Client: The target is a MazF family transcriptional regulator from Euryarchaeota: MLVKGKIVLIPFPFTDLTTSKLRPTLILLERRKDVVGVFISSRVPEEPSQTEVVVEEDHPEFRQTGLKKSSVIRLDKVATISKDLLVGEIGEVGPSLKKTINERLRELYSL

The starting design is a 69-residue minibinder: LEEELKRILREIRAELERLKKAGDEKRLLKAAKRWNAYFRGLVSENPGSEIIESAYREYADIAREIQNQ

Co-folded model of the target and the binder:
């Protein structure tokens, strides 16, 4: 099953799953038994850094993300996560958001 | 199929709410993961089905709502 570009729910923190909350996570890479994703937060900073991509509620692609309110994709909060921990899929990033995210990823992770 | 999925979603909500109210967070997470596996299987077996994909998204919303209370 292909989940790249999907926004999924992951229990976090991983150290105590019995008290964890489900956090939206954008999947960047799918491997056989795990995925690589970046966490999404509803705590939108006043001045987003270059590691932060804001998705406002009025963005044309907002509804398809499955996010409930304006959020920030934190491109520096990267995790490799077992597929067994995925609890659900709530949406996906659309073409405009993909373009923005891909441009930012190139800038951030170029060596 | 659609009415059957609606019935299943109502049962899932009742089960997850009961576990949340009981404070049984370990069983709550386990149940959510089991239902996620169920829906991922349905989506895999029925690629492109809007009815099944819509039900899966609704399941995910229920799980997020209840788990994050």
């Amino acid at each position: 099953m292909l989940v790249k570009g999907k926004i999924v729910l992951i229990p976090f923190p991983f150290t105590d799953l019995t008290t964890s909350k489900l956090r939206p996570t954008l999947i960047l890479l799918e491997r056989r038994k795990d995925v690589v994703g970046v966490f999404i937060s509803s705590r939108v900073p006043e001045e987003p850094s270059q590691t932060e991509v804001v998705v406002e509620e009025d963005h044309p692609e907002f509804r398809q993300t499955g996010l409930k309110k304006s959020s920030v994709i934190r491109l520096d909060k990267v995790a490799t996560i077992s597929k067994d921990l995925l609890v659900g899929e709530i949406g996906e990033v659309g073409p405009s958001l993909k373009k923005t995210i891909n441009e930012r990823l190139r800038e951030l992770y170029s060596l | 199929l659609e009415e059957e999925l609606k019935r299943i979603l109502r049962e899932i909500r009742a089960e997850l709410e009961r576990l949340k109210k009981a404070g049984d967070e370990k069983r709550l997470l386990k149940a959510a993961k089991r239902w996620n596996a169920y829906f991922r299987g349905l989506v895999s077996e029925n690629p492109g089905s809007e009815i099944i994909e819509s039900a899966y998204r609704e399941y995910a919303d229920i799980a997020r709502e209840i788990q994050n209370q």

Where do they meet?

Consultant: The binder's second and third helices lie against the target's strands, covering target Leu9, Leu22, Val87 and Ile90, with charged Lys68 and Glu89 nearby. All structures and outcomes here are computed, not measured, and real binding may differ.

Client: What does Asn68Asp do at the end of the binder's third helix?

Consultant: Predicted affinity decreases. Asn68 rests against target Leu22 and hydrogen-bonds to its backbone, while the variant has no reliable placement. Aspartate's side chain cannot donate a hydrogen bond, which may matter.

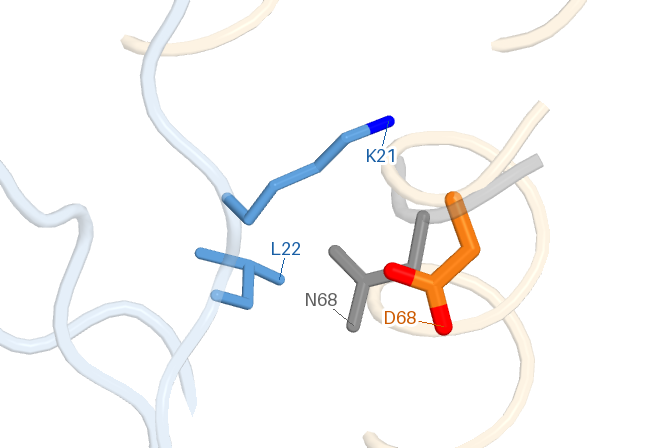
Asn68Asp near target Lys21 and Leu22, with the old side chain gray, the new one orange and target residues blue. The close-ups each come from a single predicted structure, whose polar contacts are dashed; the text goes by what most predictions agree on, which may be fewer bonds.

Client: And Lys26Glu/Asn36Lys/Arg40Phe/Arg57Leu?

Consultant: The calculation disfavors it. Originally, Asn36 hydrogen-bonds to the backbone of target Leu86 and Gly88, Arg57 pairs with target Glu89, and Lys26 and Arg40 touch target Thr18 and Met1, respectively. The new arrangement is uncertain, and no single mutation can be blamed.

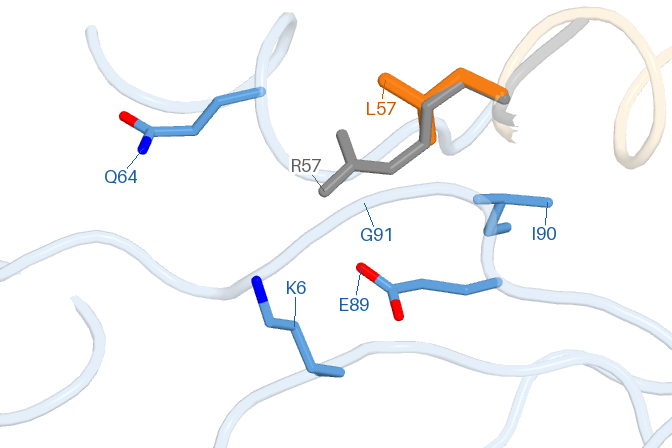
Arg57Leu overlaid on the earlier pose, near target Glu89, Ile90 and Gly91.

Client: What about Lys33Leu, in the second helix?

Consultant: Computed binding is about level. Leucine keeps the contact with target Val87 and adds target Leu85, but binder Asp61 loses its salt bridge to target Lys68, perhaps offsetting that. The starting sequence remains the working design.

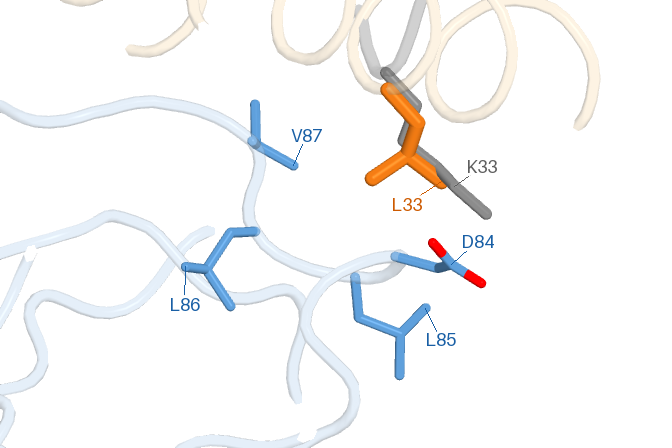
Lys33Leu beside target Leu85 and Val87.

Client: How does Asn68Arg fare?

Consultant: The modelled interface deteriorates, leaving the binder's position unclear. Arginine can donate hydrogen bonds, but may be too long to reproduce asparagine's bond to target Leu22.

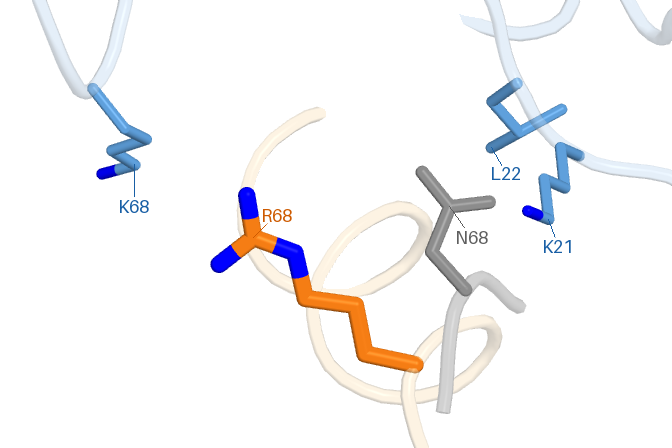
Asn68Arg with target Lys21, Leu22 and Lys68.

Client: And Arg40Gly, in the second helix?

Consultant: Computed binding goes down. Arg40 leans on target Met1, and the variant yields no dependable contacts to compare. Glycine might loosen the helix here.

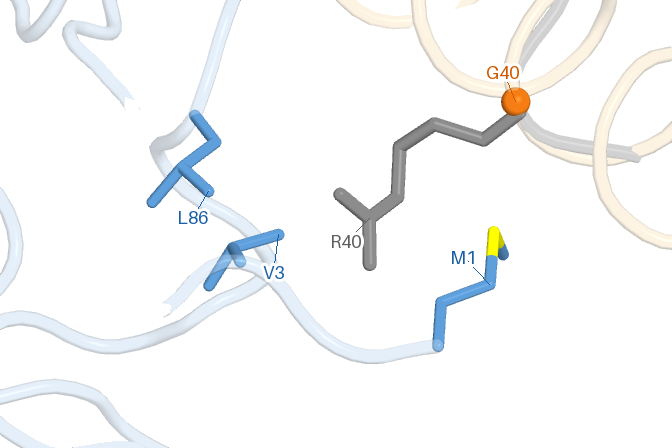
Arg40Gly superimposed on the earlier pose, near target Met1, Val3 and Leu86.

Client: What happens with Ala60Leu, in the third helix?

Consultant: Predicted affinity falls. Ala60 sits against target Gly88 and Glu89, probably leaving little room for leucine, though the variant's geometry is too uncertain to confirm crowding.

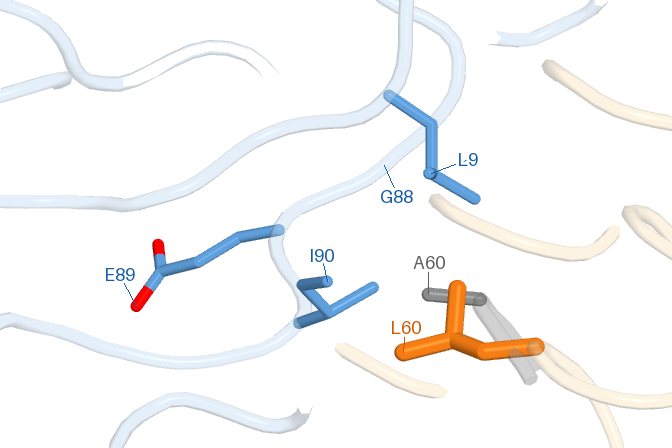
Ala60Leu facing target Leu9, Gly88, Glu89 and Ile90.

Client: And Ala63Lys/Arg64Met, a turn further along?

Consultant: This pair is disfavored by the calculation, with no settled binding mode. Ala63 only grazes target Leu22 and Val87, whereas Arg64 lies across target Leu9, Lys68 and Ile90 and hydrogen-bonds to the backbone of target Gly66. Either mutation could be responsible.

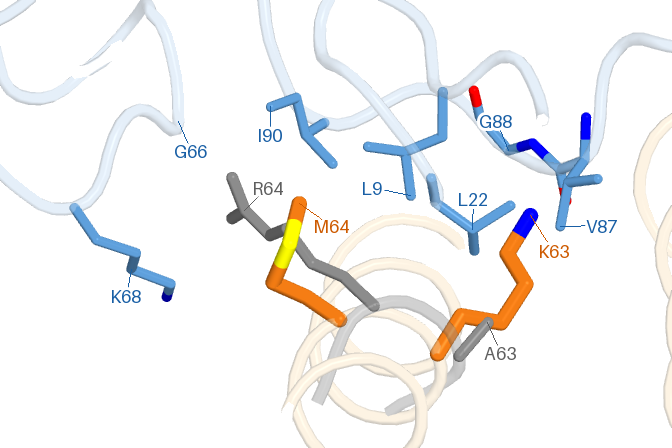
Ala63Lys/Arg64Met overlaid on the earlier pose, near target Leu9, Leu22, Lys68 and Ile90.

Client: What does Tyr56Val do?

Consultant: It lowers computed binding. From the third helix, Tyr56 covers target Gly88 and Glu89. The variant cannot be placed reliably, but valine may be too short or too poor a helix former.

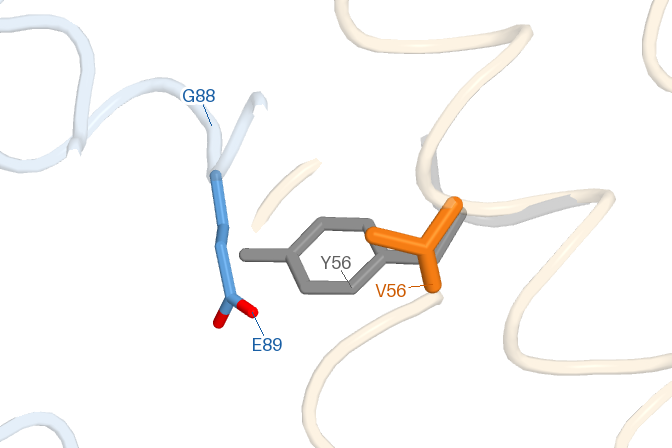
Tyr56Val laid onto the earlier pose, beside target Gly88 and Glu89.

Client: How about Arg40Asp/Ser44Val/Ala63Trp/Arg64His?

Consultant: The modelled interface deteriorates. Ser44 has no lasting target contact, but both arginines do, and tryptophan adds bulk near target Leu22 and Val87. Without a trustworthy structure, the cause stays open.

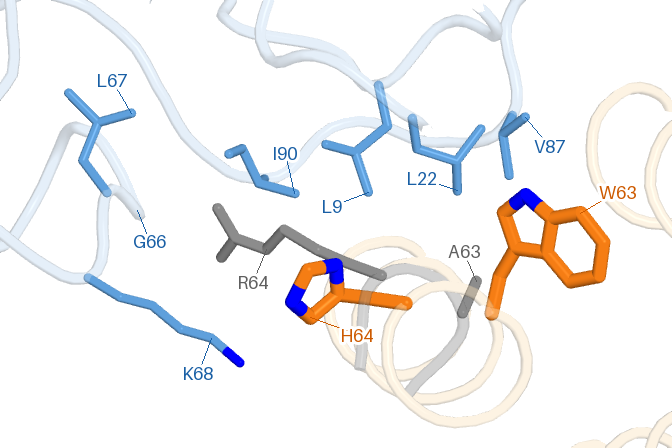
Ala63Trp/Arg64His among target Leu9, Leu22, Lys68 and Val87.

Client: And Asn68His?

Consultant: Predicted affinity decreases, and the docking is uncertain. Aspartate, arginine and histidine all fall short, suggesting that asparagine's size and hydrogen-bonding geometry suit the backbone of target Leu22.

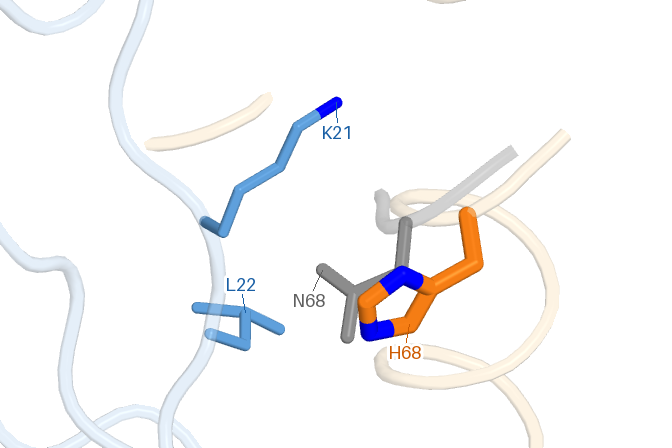
Asn68His next to target Lys21 and Leu22.

Client: What about Arg64Phe?

Consultant: The modelled interface improves, making this the working design. Phenylalanine gives up the hydrogen bond to target Gly66, keeps target Leu9, Lys68 and Ile90, and adds target Pro24. The ring probably suits this largely nonpolar patch while removing a positive charge beside target Lys68. Binder Arg57 and Ala60 also gain packing against target Glu89 and Ile90, respectively.

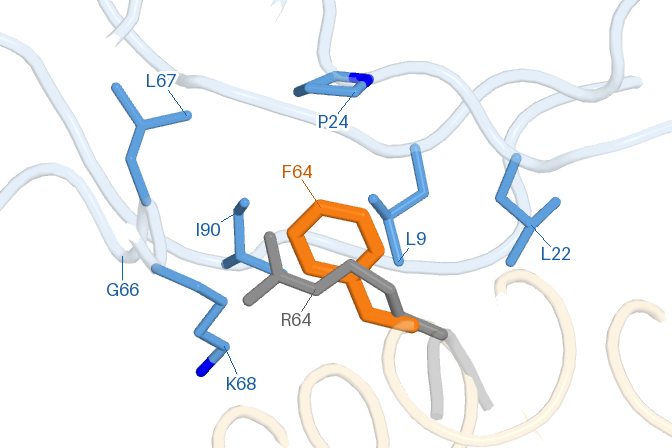
Arg64Phe among target Leu9, Pro24, Lys68 and Ile90.

Client: And Gln67Val, near that helix's end?

Consultant: Computed binding goes up, so valine is kept. Both residues touch target Leu22, and a nonpolar side chain plausibly matches it better, even though binder Arg57 loses its packing against target Glu89.

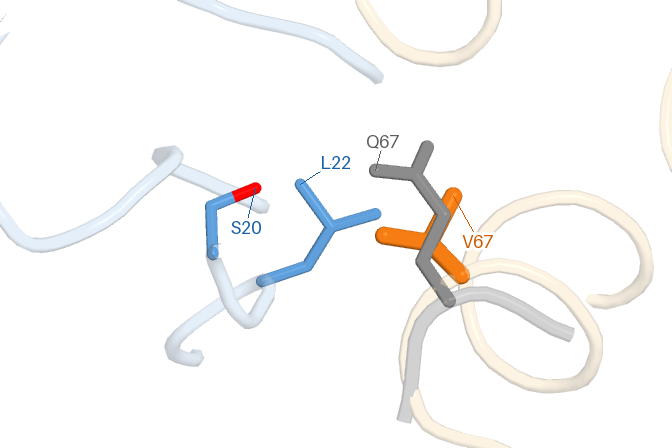
Gln67Val beside target Ser20 and Leu22.

Client: How does Asn36Asp/Val67Thr compare?

Consultant: Predicted affinity decreases sharply, and no credible arrangement emerges. Aspartate lacks the amide with which Asn36 bonds to the backbone of target Leu86 and Gly88, while threonine adds polarity where Val67 meets target Leu22. Both may contribute.

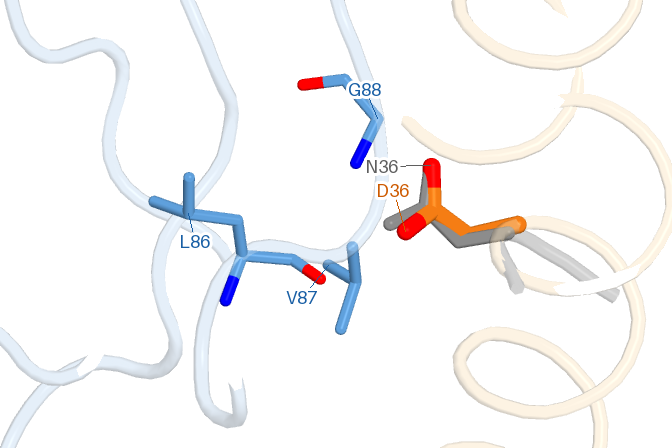
Asn36Asp alongside target Leu86, Val87 and Gly88.

Client: And Tyr56Lys/Val67Phe?

Consultant: Computed binding is essentially unchanged, so neither is adopted. Lys56 replaces tyrosine's packing with a salt bridge to target Glu89, while binder Arg57 loses its own bridge there and its contacts with target Ile90 and Gly91. Phe67 still meets target Leu22, now joined by binder Phe64. Gains and losses may cancel.

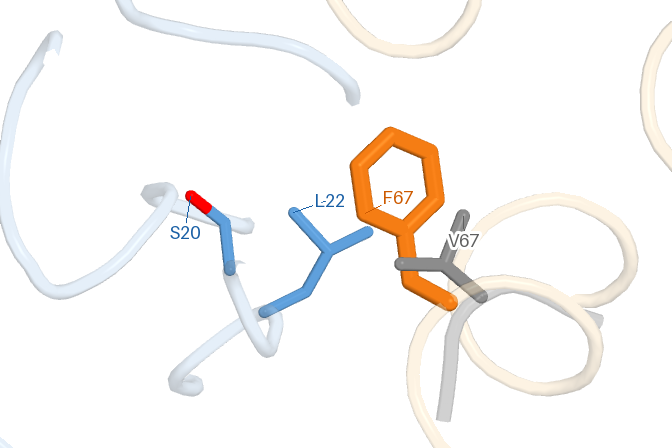
Val67Phe near target Ser20 and Leu22.

Client: What comes of Gly41Arg/Ala60Gly?

Consultant: The calculation favors it, and both enter the working design. Position 41, in the second helix, makes no consistent target contact either way. Ala60 presses on target Gly88, Glu89 and Ile90, whereas glycine only brushes the surface. Binder Arg57 gains packing against target Glu89 and a salt bridge to target Glu92. Removing the methyl may let the helix settle, or Arg41 may stabilize its own helix.

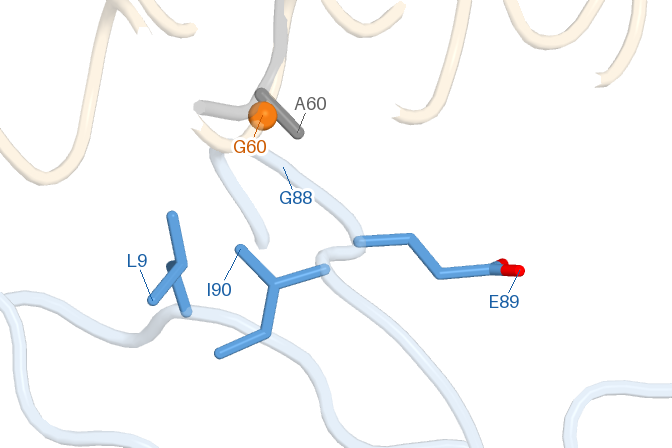
Ala60Gly opposite target Leu9, Gly88, Glu89 and Ile90.

Client: And Leu29Arg/Asn36Val/Phe64Glu?

Consultant: The modelled interface deteriorates severely, with no dependable placement. Charges replace Leu29, which touches target Pro11, and Phe64, which covers the patch around target Leu9. Valine also cannot make Asn36's side-chain hydrogen bonds. Any of these could be costly.

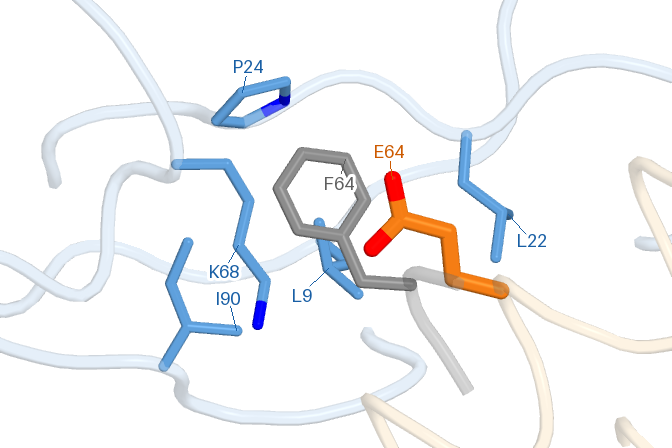
Phe64Glu among target Leu9, Pro24, Lys68 and Ile90.

Client: What about Tyr56Trp/Phe64Leu?

Consultant: Computed binding goes far down. Tryptophan touches target Glu89 as tyrosine does, but Leu64 retains only target Leu9, losing target Pro24, Lys68 and Ile90. That lost packing may matter, though tryptophan's part cannot be separated.

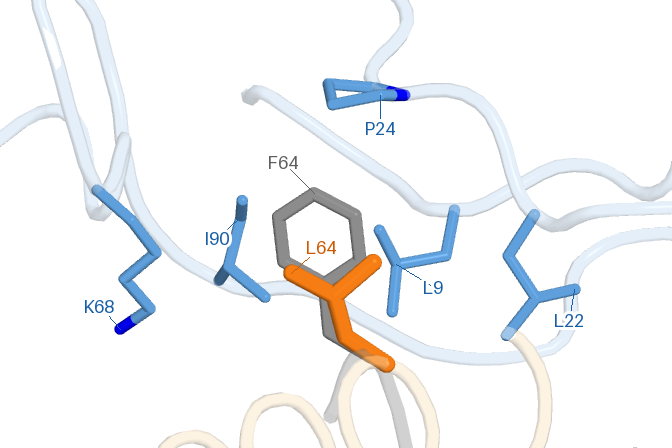
Phe64Leu facing target Leu9, Pro24, Lys68 and Ile90.

Client: And Ile12Val/Asp61Gly/Phe64Leu?

Consultant: Predicted affinity increases, and all three are carried forward. Position 12, in the first helix, has no steady contact with the target. Gly61 trades aspartate's salt bridge with target Lys68 for a backbone hydrogen bond to it, and Leu64 touches target Leu9 and Lys68. Leucine is therefore tolerated in this setting despite covering less than phenylalanine, perhaps because glycine allows a closer approach.

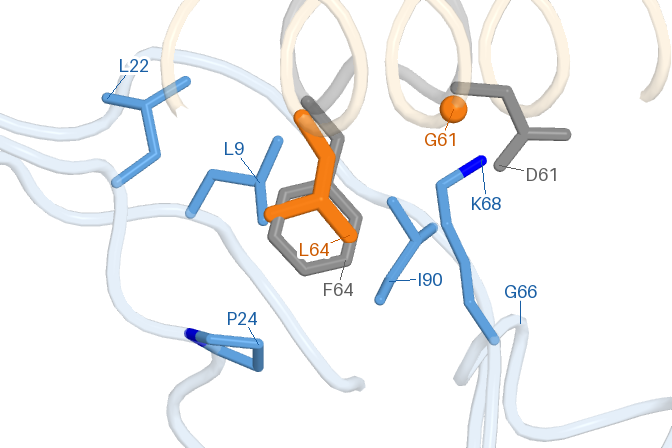
Asp61Gly/Phe64Leu near target Leu9, Gly66, Lys68 and Ile90.

Client: How does Ala32Leu/Arg40Glu/Ile51Val/Leu64Phe fare?

Consultant: The modelled interface improves, and this becomes the working design. In the second helix, Ala32 scarcely reaches target Val87, whereas leucine rests on both it and target Leu22. Phe64 recovers target Pro24 and Ile90, and binder Val67 gains target Lys21. Glu40 drops arginine's faint contacts with target Met1 and Val3, and position 51 has no stable contact. Fuller nonpolar packing is a likely explanation, though no mutation is isolated.

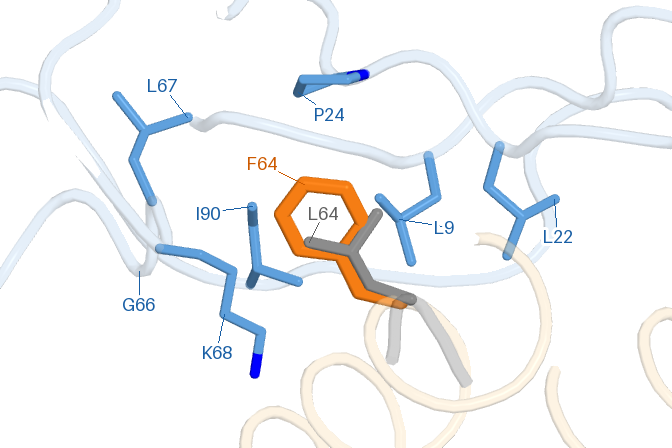
Leu64Phe among target Leu9, Pro24, Lys68 and Ile90.

Client: Which design is best overall?

Consultant: That last variant, with predicted affinity far above the start: LEEELKRILREVRAELERLKKAGDEKRLLKALKRWNAYFERLVSENPGSEVIESAYREYGGIAFEIVNQ

It carries Ile12Val/Ala32Leu/Arg40Glu/Gly41Arg/Ile51Val/Ala60Gly/Asp61Gly/Arg64Phe/Gln67Val, and its interface is modelled with confidence.

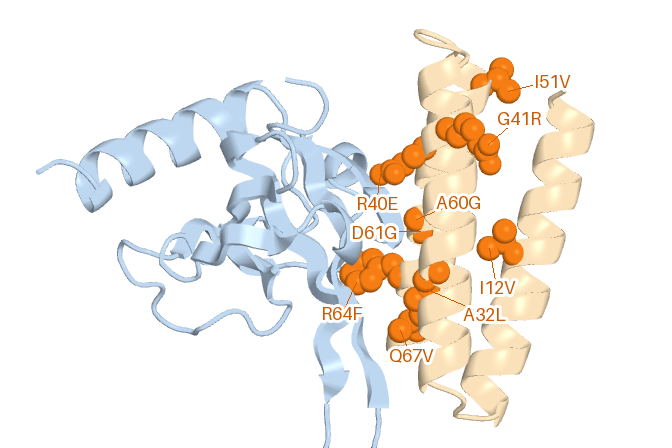
The final complex, with the target pale blue, the binder pale orange and side chains that differ from the start as orange spheres.

Client: So what does this target want from a binder?

Consultant: The predictions favor nonpolar side chains over its strands: Phe64 on target Leu9, Pro24 and Ile90, Val67 on target Leu22, Leu32 on target Leu22 and Val87, and Leu29 on target Pro11. The favored designs keep hydrogen bonds to the target's backbone, from Asn36 to Leu86 and Gly88, Tyr59 to Val87, and Asn68 to Leu22. Positively charged Arg57 pairs with target Glu89 and Glu92, with Tyr56 packed alongside.

The calculation also prefers a small residue at binder position 60, though glycine there and at 61 is favored only in combinations. It argues against leucine at 60, valine at 56, glycine at 40 and replacing Asn68. Less directly, it warns against charge at 64, bulk at 63 and losing Asn36.